Designing a minibinder against a DUF3775 domain-containing protein

The target is a DUF3775 domain-containing protein from Pseudomonas.

Target sequence: MTYVLKQLSAAEIRRIGDLSRAMIEDGPSVVRIGELDLDRVFNRTPEEAALADGISALSREKKLELIALTYFGRGDASDEEPEAGIARLRRIFERDSDEEIADKIVGKSPALASYLDNALAKIEA

Starting binder sequence: SEEEDKETEQQLKDIEKVLKLLEKMLKEAKETKDKKKKRKIKRNIFKLLAILKRAFIAIAAKGELPKEIQKLYDKNLARYNKIKEELKKMR

This is the structural model for those sequences.
Amino acid sequence: MTYVLKQLSAAEIRRIGDLSRAMIEDGPSVVRIGELDLDRVFNRTPEEAALADGISALSREKKLELIALTYFGRGDASDEEPEAGIARLRRIFERDSDEEIADKIVGKSPALASYLDNALAKIEA
Amino acid sequence: SEEEDKETEQQLKDIEKVLKLLEKMLKEAKETKDKKKKRKIKRNIFKLLAILKRAFIAIAAKGELPKEIQKLYDKNLARYNKIKEELKKMR
Repeated sequence: MTYVLKQLSAAEIRRIGDLSRAMIEDGPSVVRIGELDLDRVFNRTPEEAALADGISALSREKKLELIALTYFGRGDASDEEPEAGIARLRRIFERDSDEEIADKIVGKSPALASYLDNALAKIEA
Repeated sequence: SEEEDKETEQQLKDIEKVLKLLEKMLKEAKETKDKKKKRKIKRNIFKLLAILKRAFIAIAAKGELPKEIQKLYDKNLARYNKIKEELKKMR
């Protein structure tokens, strides 16, 4: 069960995962739910911006491989051979713009690192 | 203590208000046709769910709760879990 990376290096994939992990703020201080500032909660953090910038800087071909690997790591091709599954997942997004692809990857950001770790583990086995 | 119990009860009432907001946001995300707006709403739901998770953990760490407070905790947690599952089902 193998897939050979075509555009991204494993190091590039791990760097994106690291940016995603950096978005997750460590925990609470004591959280007073009644005092939540929703505008602050919903504002884009510097860590979110760094992830978005890191993904945007990738070439289109790297973005396409990254989104395919993200969904592969989520389990969307569990009953397919890796090469065929990743190719199919890539094809789903080939009509999307660079911005749409980048937005979809960033949109997985709470779990993005986990999905990419899973994808790397599967292709390196 | 009785004062700690009243504070916990108030936290759970505040959590309930956030859960109601989350249910509205989830409905909006299901109904929106604009893919970029939908992703933004889902991301914001995730952020609030993470905050609520920490609040539930903090309340549970206090140990055994009075029965009425435990009922409110359980009800809120069930609503939280339902929202989490519905969000996972969305594309």

All structures and binding effects described here are computed predictions, not measurements.

Trial 1. Swapping binder Lys47 to Glu and Arg54 to Ile, both in helix 2, is predicted to impair binding. In the starting design, Lys47 rests against target Val41 and forms a salt bridge with target Glu48, while Arg54 lies against target Gly27. The variant cannot be placed reliably on the target. Repulsion between the new glutamate and target Glu48 is a plausible cause, though losing Arg54 may also matter. The starting design stays.

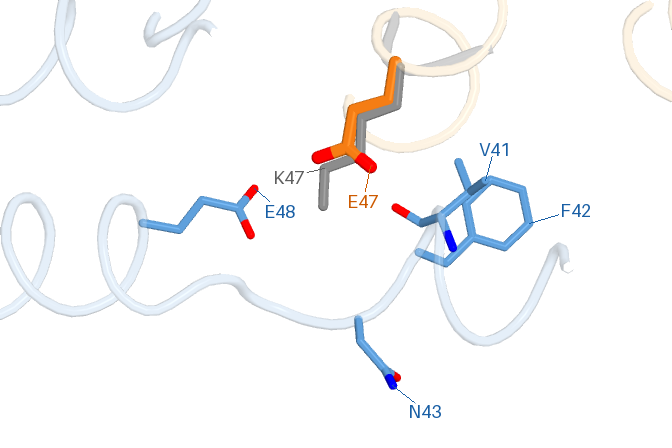
Lys47 to Glu, overlaid on the earlier pose, with the old side chain gray, the new one orange and target Val41, Phe42, Asn43 and Glu48 blue. Only one of the repeated predictions is pictured each time, with dashes for its possible hydrogen bonds; the discussion ignores those that don't recur across predictions.

Trial 2. With Thr8 to Val in helix 1 and Arg91 to Asp at the C terminus, the binder is predicted to bind more tightly. Neither position holds a steady target contact before or after. Elsewhere, binder Gln11 gains packing against target Ile33 and a hydrogen bond to the target Val31 backbone, and binder Arg54 bonds to the target Pro28 backbone. Binder Leu21 parts from target Leu38. The benefit appears indirect and cannot be assigned to either swap. Both are carried forward.

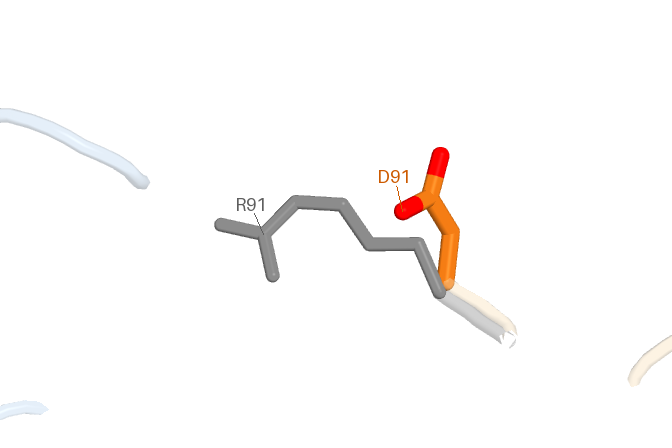
Arg91 to Asp, with the old binder overlaid on the new pose and no target residue near enough to draw.

Trial 3. Arg39 to Leu, Asn44 to Ile and Lys47 to Arg, all in binder helix 2, give a design far inferior by the score. In the best design so far, Arg39 forms a salt bridge with target Asp103, and Asn44 lies against target Phe42. Lys47 pairs with target Glu48 and hydrogen bonds to the target backbone at Phe42 and Asn43. No dependable pose emerges for the variant. Leucine cannot keep a salt bridge, and arginine may fit the lysine's site poorly despite its matching charge, but the effects are not separated. The swaps are dropped.

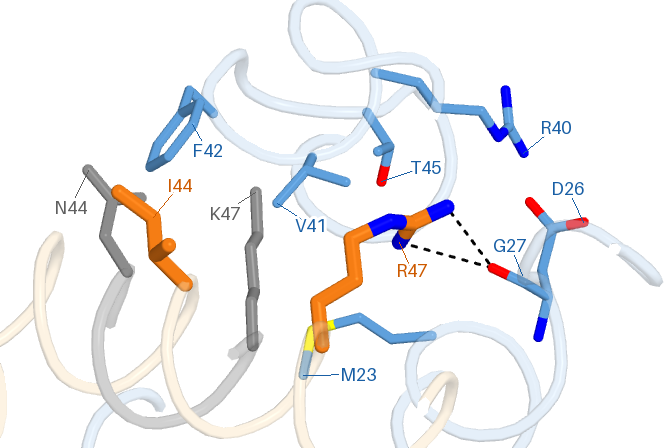
Lys47 to Arg and Asn44 to Ile, with target residues including Asp26, Arg40, Val41 and Phe42.

Trial 4. Binder Lys47 to Glu together with Leu48 to Phe is predicted to be very harmful. Leu48 normally sits against target Phe42, beside the salt bridge that Lys47 makes, and the variant's position on the target is uncertain. Besides the charge reversal, a rigid aromatic ring may be too bulky for the space that leucine fills. Neither swap is kept.

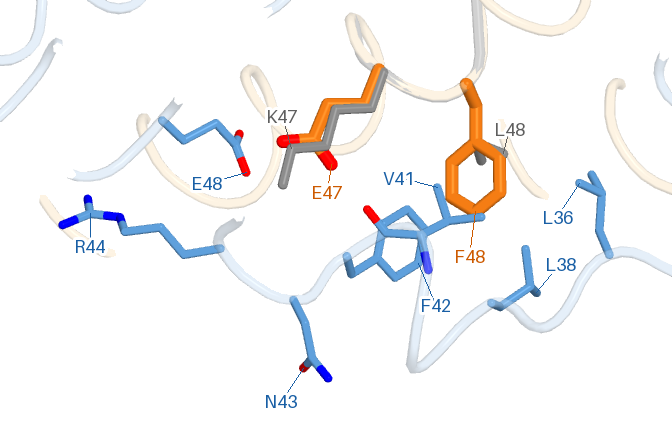
Lys47 to Glu and Leu48 to Phe, overlaid on the earlier pose, with target residues including Leu38, Val41, Phe42 and Glu48.

Trial 5. After Met25 to Thr and Leu48 to Met, the binder is predicted to bind much more weakly. Met25 in helix 1 and Leu48 in helix 2 both touch target Phe42, giving it a nonpolar surface to rest on. Threonine is shorter and more polar than methionine, and methionine is more flexible than leucine, so either swap could loosen this fit. The new contacts cannot be modelled reliably, and the variant is set aside.

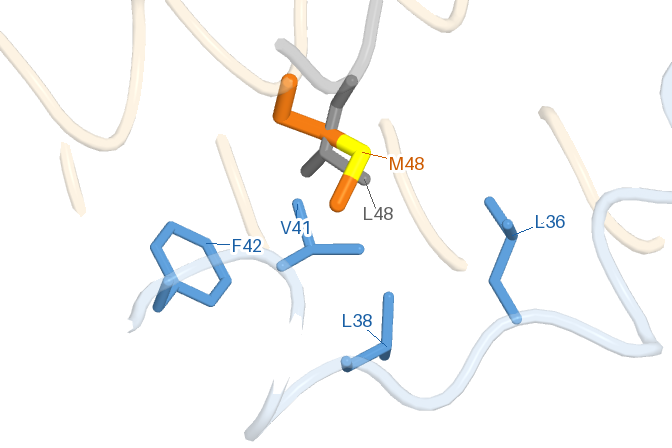
Leu48 to Met, with target Leu36, Leu38, Val41 and Phe42.

Trial 6. Binder Lys47 to Glu, this time alone, is predicted to impair binding. Lysine suits this site because its hydrocarbon stem lies along target Val41 while its amine reaches target Glu48 and the nearby backbone. Glutamate would bring a like charge to Glu48 and could not donate those hydrogen bonds, which probably explains the lack of a convincing pose. The swap is rejected. The larger loss in trial 4 suggests that Leu48 to Phe adds damage of its own.

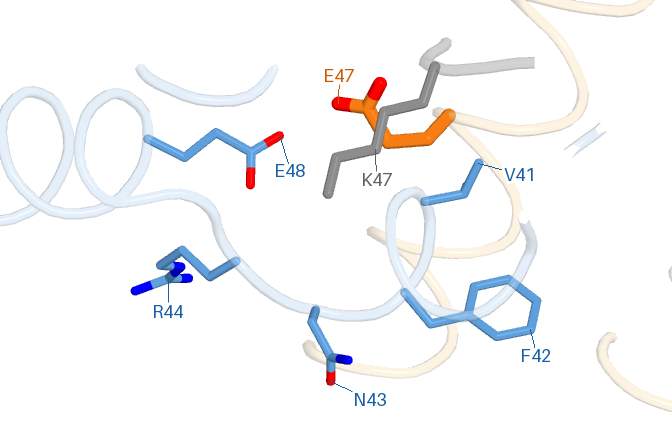
Lys47 to Glu, with target Val41, Phe42, Asn43, Arg44 and Glu48.

Trial 7. Phe46 to Asn in binder helix 2 is predicted to improve binding. The phenylalanine leans on target Pro110, whereas the asparagine hydrogen bonds to the backbone of target Gly107. A small polar group apparently suits this spot better than a large ring. Binder Arg43 also gains a salt bridge with target Glu48 and contact with Gly107, and binder Arg39 meets target Lys104. In exchange, binder Lys47, Ile51 and Arg54 lose their respective contacts with target Asn43, Val31 and Pro28. Asn46 is carried forward.

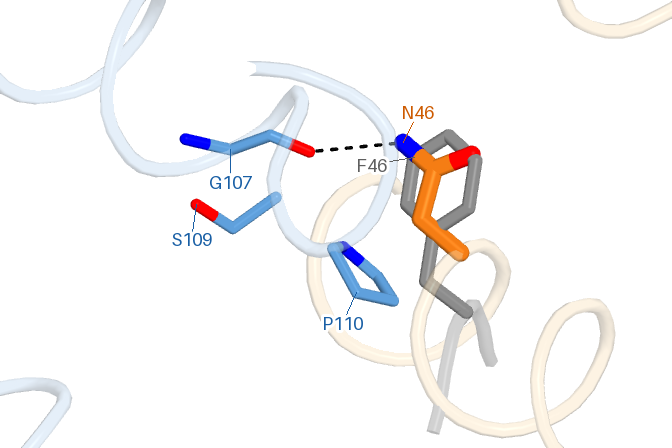
Phe46 to Asn, with target Gly107, Ser109 and Pro110.

Trial 8. Lys20 to Thr in binder helix 1 and Lys75 to Arg in helix 3 are together predicted to be harmless, with no clear gain. Neither site engages the target steadily with either side chain, which fits the neutral result. The best design so far keeps both lysines.

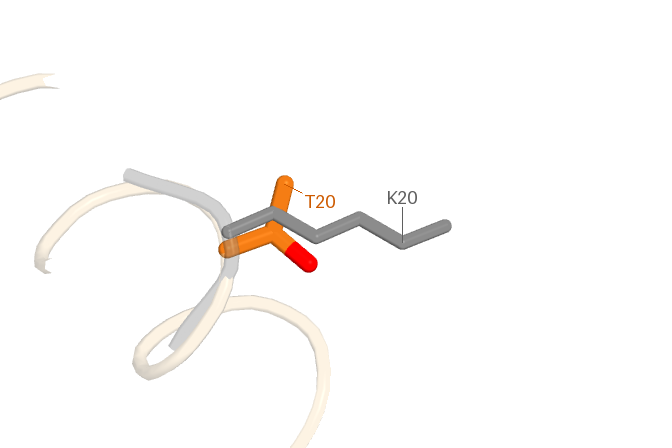
Lys20 to Thr, with no target residue near enough to draw.

Trial 9. Lys38 to Arg and Lys42 to Ala in binder helix 2, with Tyr80 to Phe in helix 3, make a design far superior by the score. None of these residues, old or new, has a lasting target contact. The visible change is at binder Asp91, which gives up packing and a salt bridge with target Arg74 and now hydrogen bonds through its own backbone to target Tyr71 and Lys108. The helices may settle differently, but the contacts do not explain so large a gain or single out a swap. All three are carried forward.

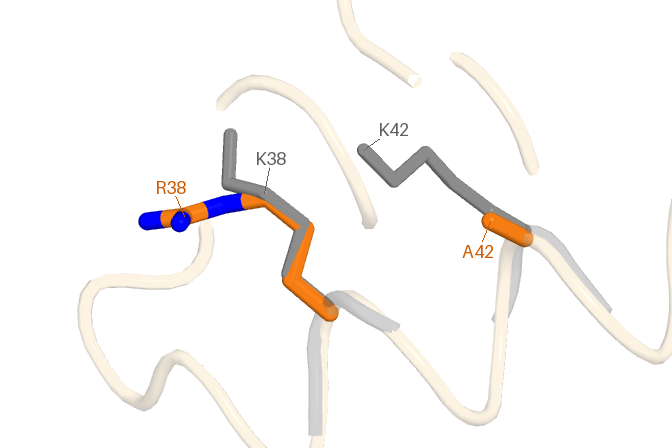
Lys38 to Arg and Lys42 to Ala, with no target residue within drawing range.

Trial 10. Glu9 to Lys in binder helix 1 leaves predicted binding about the same. Neither side chain makes a steady contact with the target, so this position seems to tolerate even a charge reversal. Glu9 stays.

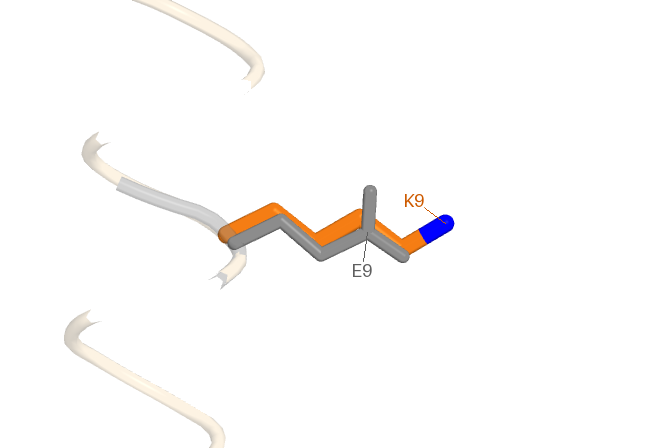
Glu9 to Lys, with no target residue close enough to show.

Trial 11. Binder Val8 to Thr and Asp91 to Arg, which undo trial 2, are predicted to be harmful. Position 8 still has no steady contact. Asp91 has a salt bridge with target Lys108 as well as its backbone hydrogen bonds. Arg91 instead touches target Ile92 and pairs with target Asp96, but comes close to the like charge of target Lys104. Binder Gln11 also loses its hold on target Ile33. The new salt bridge apparently fails to repay these costs, and Val8 and Asp91 remain.

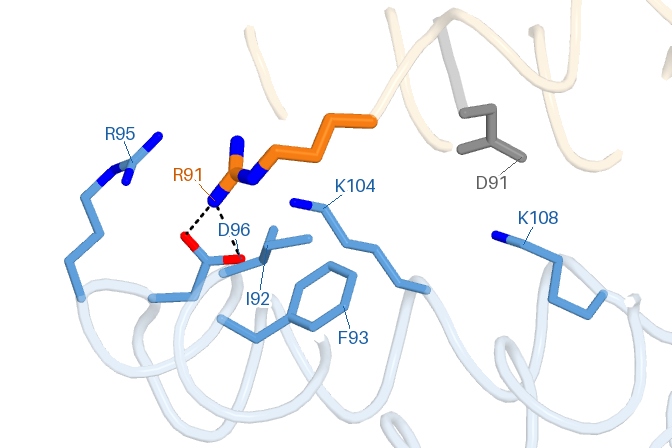
Asp91 to Arg, with target residues including Ile92, Asp96, Lys104 and Lys108.

Trial 12. With Arg43 to Gln and Leu52 to Tyr in helix 2, the binder is predicted to bind far more weakly. Glutamine removes a like charge near target Arg44 and still touches target Gly107, but reduces the salt bridge with target Glu48 to a hydrogen bond. Leu52 only grazes target Ile33, whereas tyrosine presses against target Val30 and Leu36. Binder Gln11 and Asp14 lose contact with target Ile33, although binder Asp14, Val18 and Leu48 find new packing. The lost charge pairing, a target loop displaced by tyrosine, or both may outweigh the added packing. The swaps are dropped.

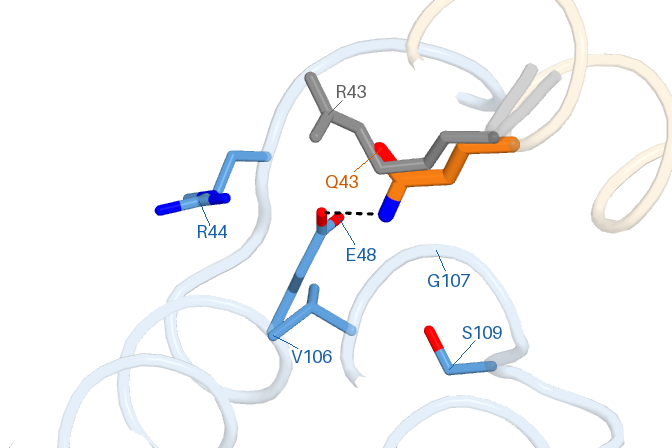
Arg43 to Gln, with target Arg44, Glu48, Val106, Gly107 and Ser109.

Trial 13. Lys47 to His, Ala50 to Val and Arg54 to His, along binder helix 2, are predicted to impair binding severely. In the best design so far, Lys47 pairs with target Glu48, Ala50 fits against target Pro110, and Arg54 hydrogen bonds to the target Glu25 backbone. The variant has no trustworthy placement. Histidine is shorter than either basic residue and mostly uncharged, and valine may crowd the proline, so any of the swaps could contribute. None is kept.

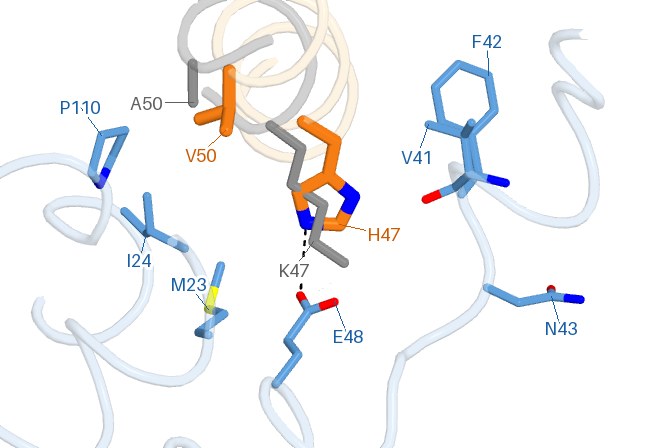
Lys47 to His and Ala50 to Val, with target residues including Val41, Phe42, Glu48 and Pro110.

Trial 14. A binder carrying Lys35 to His, Leu48 to Phe and Asp91 to Lys is far inferior by the score. Lys35, in helix 2, merely brushes target Glu100, but Leu48 supports target Phe42 and Asp91 pairs with target Lys108. Crowding at position 48 and repulsion at position 91 are reasonable suspects, though the modelled complex is too uncertain to confirm either. The variant is discarded.

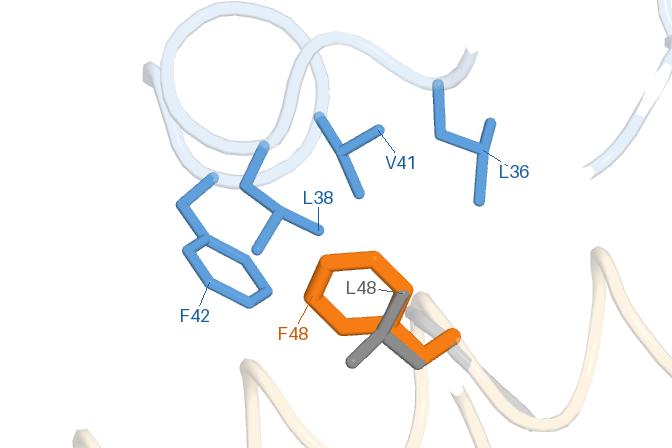
Leu48 to Phe, overlaid on the earlier pose, with target Leu36, Leu38, Val41 and Phe42.

Trial 15. Binder Gln11 to Glu in helix 1, combined with Asp91 to Asn, is predicted to be harmful. Glu11 keeps its contacts with target Ile33 but loses the hydrogen bond to the target Val31 backbone, probably because it lacks an amide donor. Asn91 hydrogen bonds with target Tyr71, Arg74 and Lys108, mainly through its backbone, but cannot form the salt bridge. Each swap preserves shape while changing charge, and either could account for the loss. Neither is adopted.

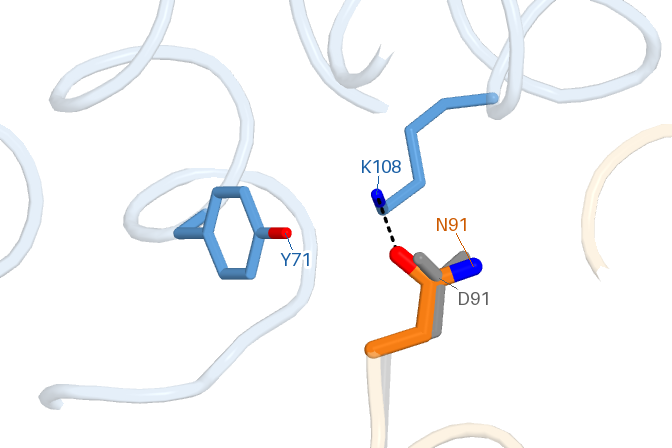
Asp91 to Asn, with target Tyr71 and Lys108.

Trial 16. With Gln11 to Met and Met25 to Phe in helix 1, the binder is predicted to bind more weakly. Met11 only skims target Val30, losing glutamine's hydrogen bonds to the target backbone at Val31 and Ile33. Phe25 still meets target Phe42. The missing hydrogen bonds are the likelier cause, although an effect of the larger ring is not excluded. Both swaps are dropped.

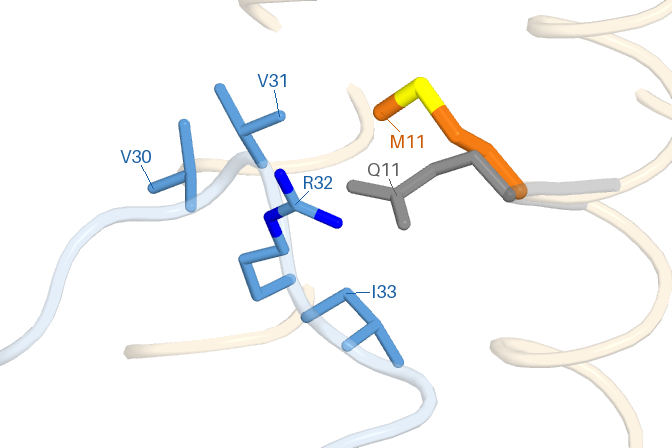
Gln11 to Met, with target Val30, Val31, Arg32 and Ile33.

The best design overall comes from trial 9 and carries Thr8 to Val, Lys38 to Arg, Lys42 to Ala, Phe46 to Asn, Tyr80 to Phe and Arg91 to Asp. It is far superior to the start by the score, and its interface is predicted with confidence.

Final binder sequence: SEEEDKEVEQQLKDIEKVLKLLEKMLKEAKETKDKKKRRKIARNINKLLAILKRAFIAIAAKGELPKEIQKLYDKNLARFNKIKEELKKMD

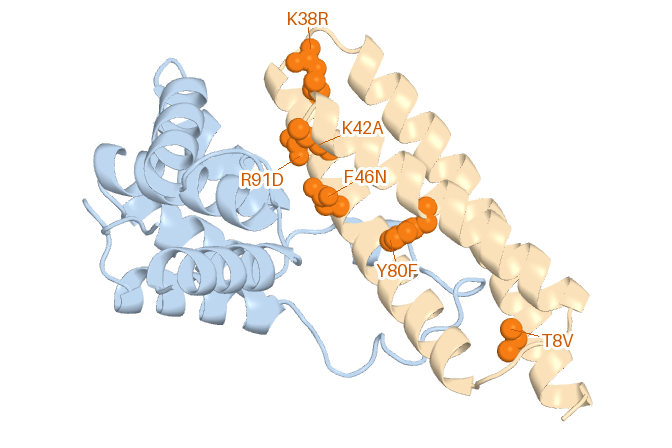
The final complex, with the target pale blue, the binder pale orange and side chains that differ from the start as orange spheres.

Against this target, the predictions favor a closely fitted nonpolar patch bordered by matched charges and hydrogen bonds. Binder Ile15 and Ala55 meet target Ile33, binder Ile51 meets target Leu36 and Val41, and binder Met25 and Leu48 support target Phe42. Positive side chains at binder positions 43 and 47 pair with target Glu48, and those at 36 and 39 face target Glu99, Glu100 and Asp103. Amides at binder positions 11 and 46 bond to the backbone of target loops, and an acid at 91 pairs with target Lys108.

The predictions argue most directly against an acid at binder position 47 and phenylalanine at 46 or 48. Evidence from combined swaps also discourages removing the charge at 43 or 91, replacing Gln11, or adding bulk at 52. Positions without steady target contacts still deserve attention, since the largest predicted gain comes from a group of them.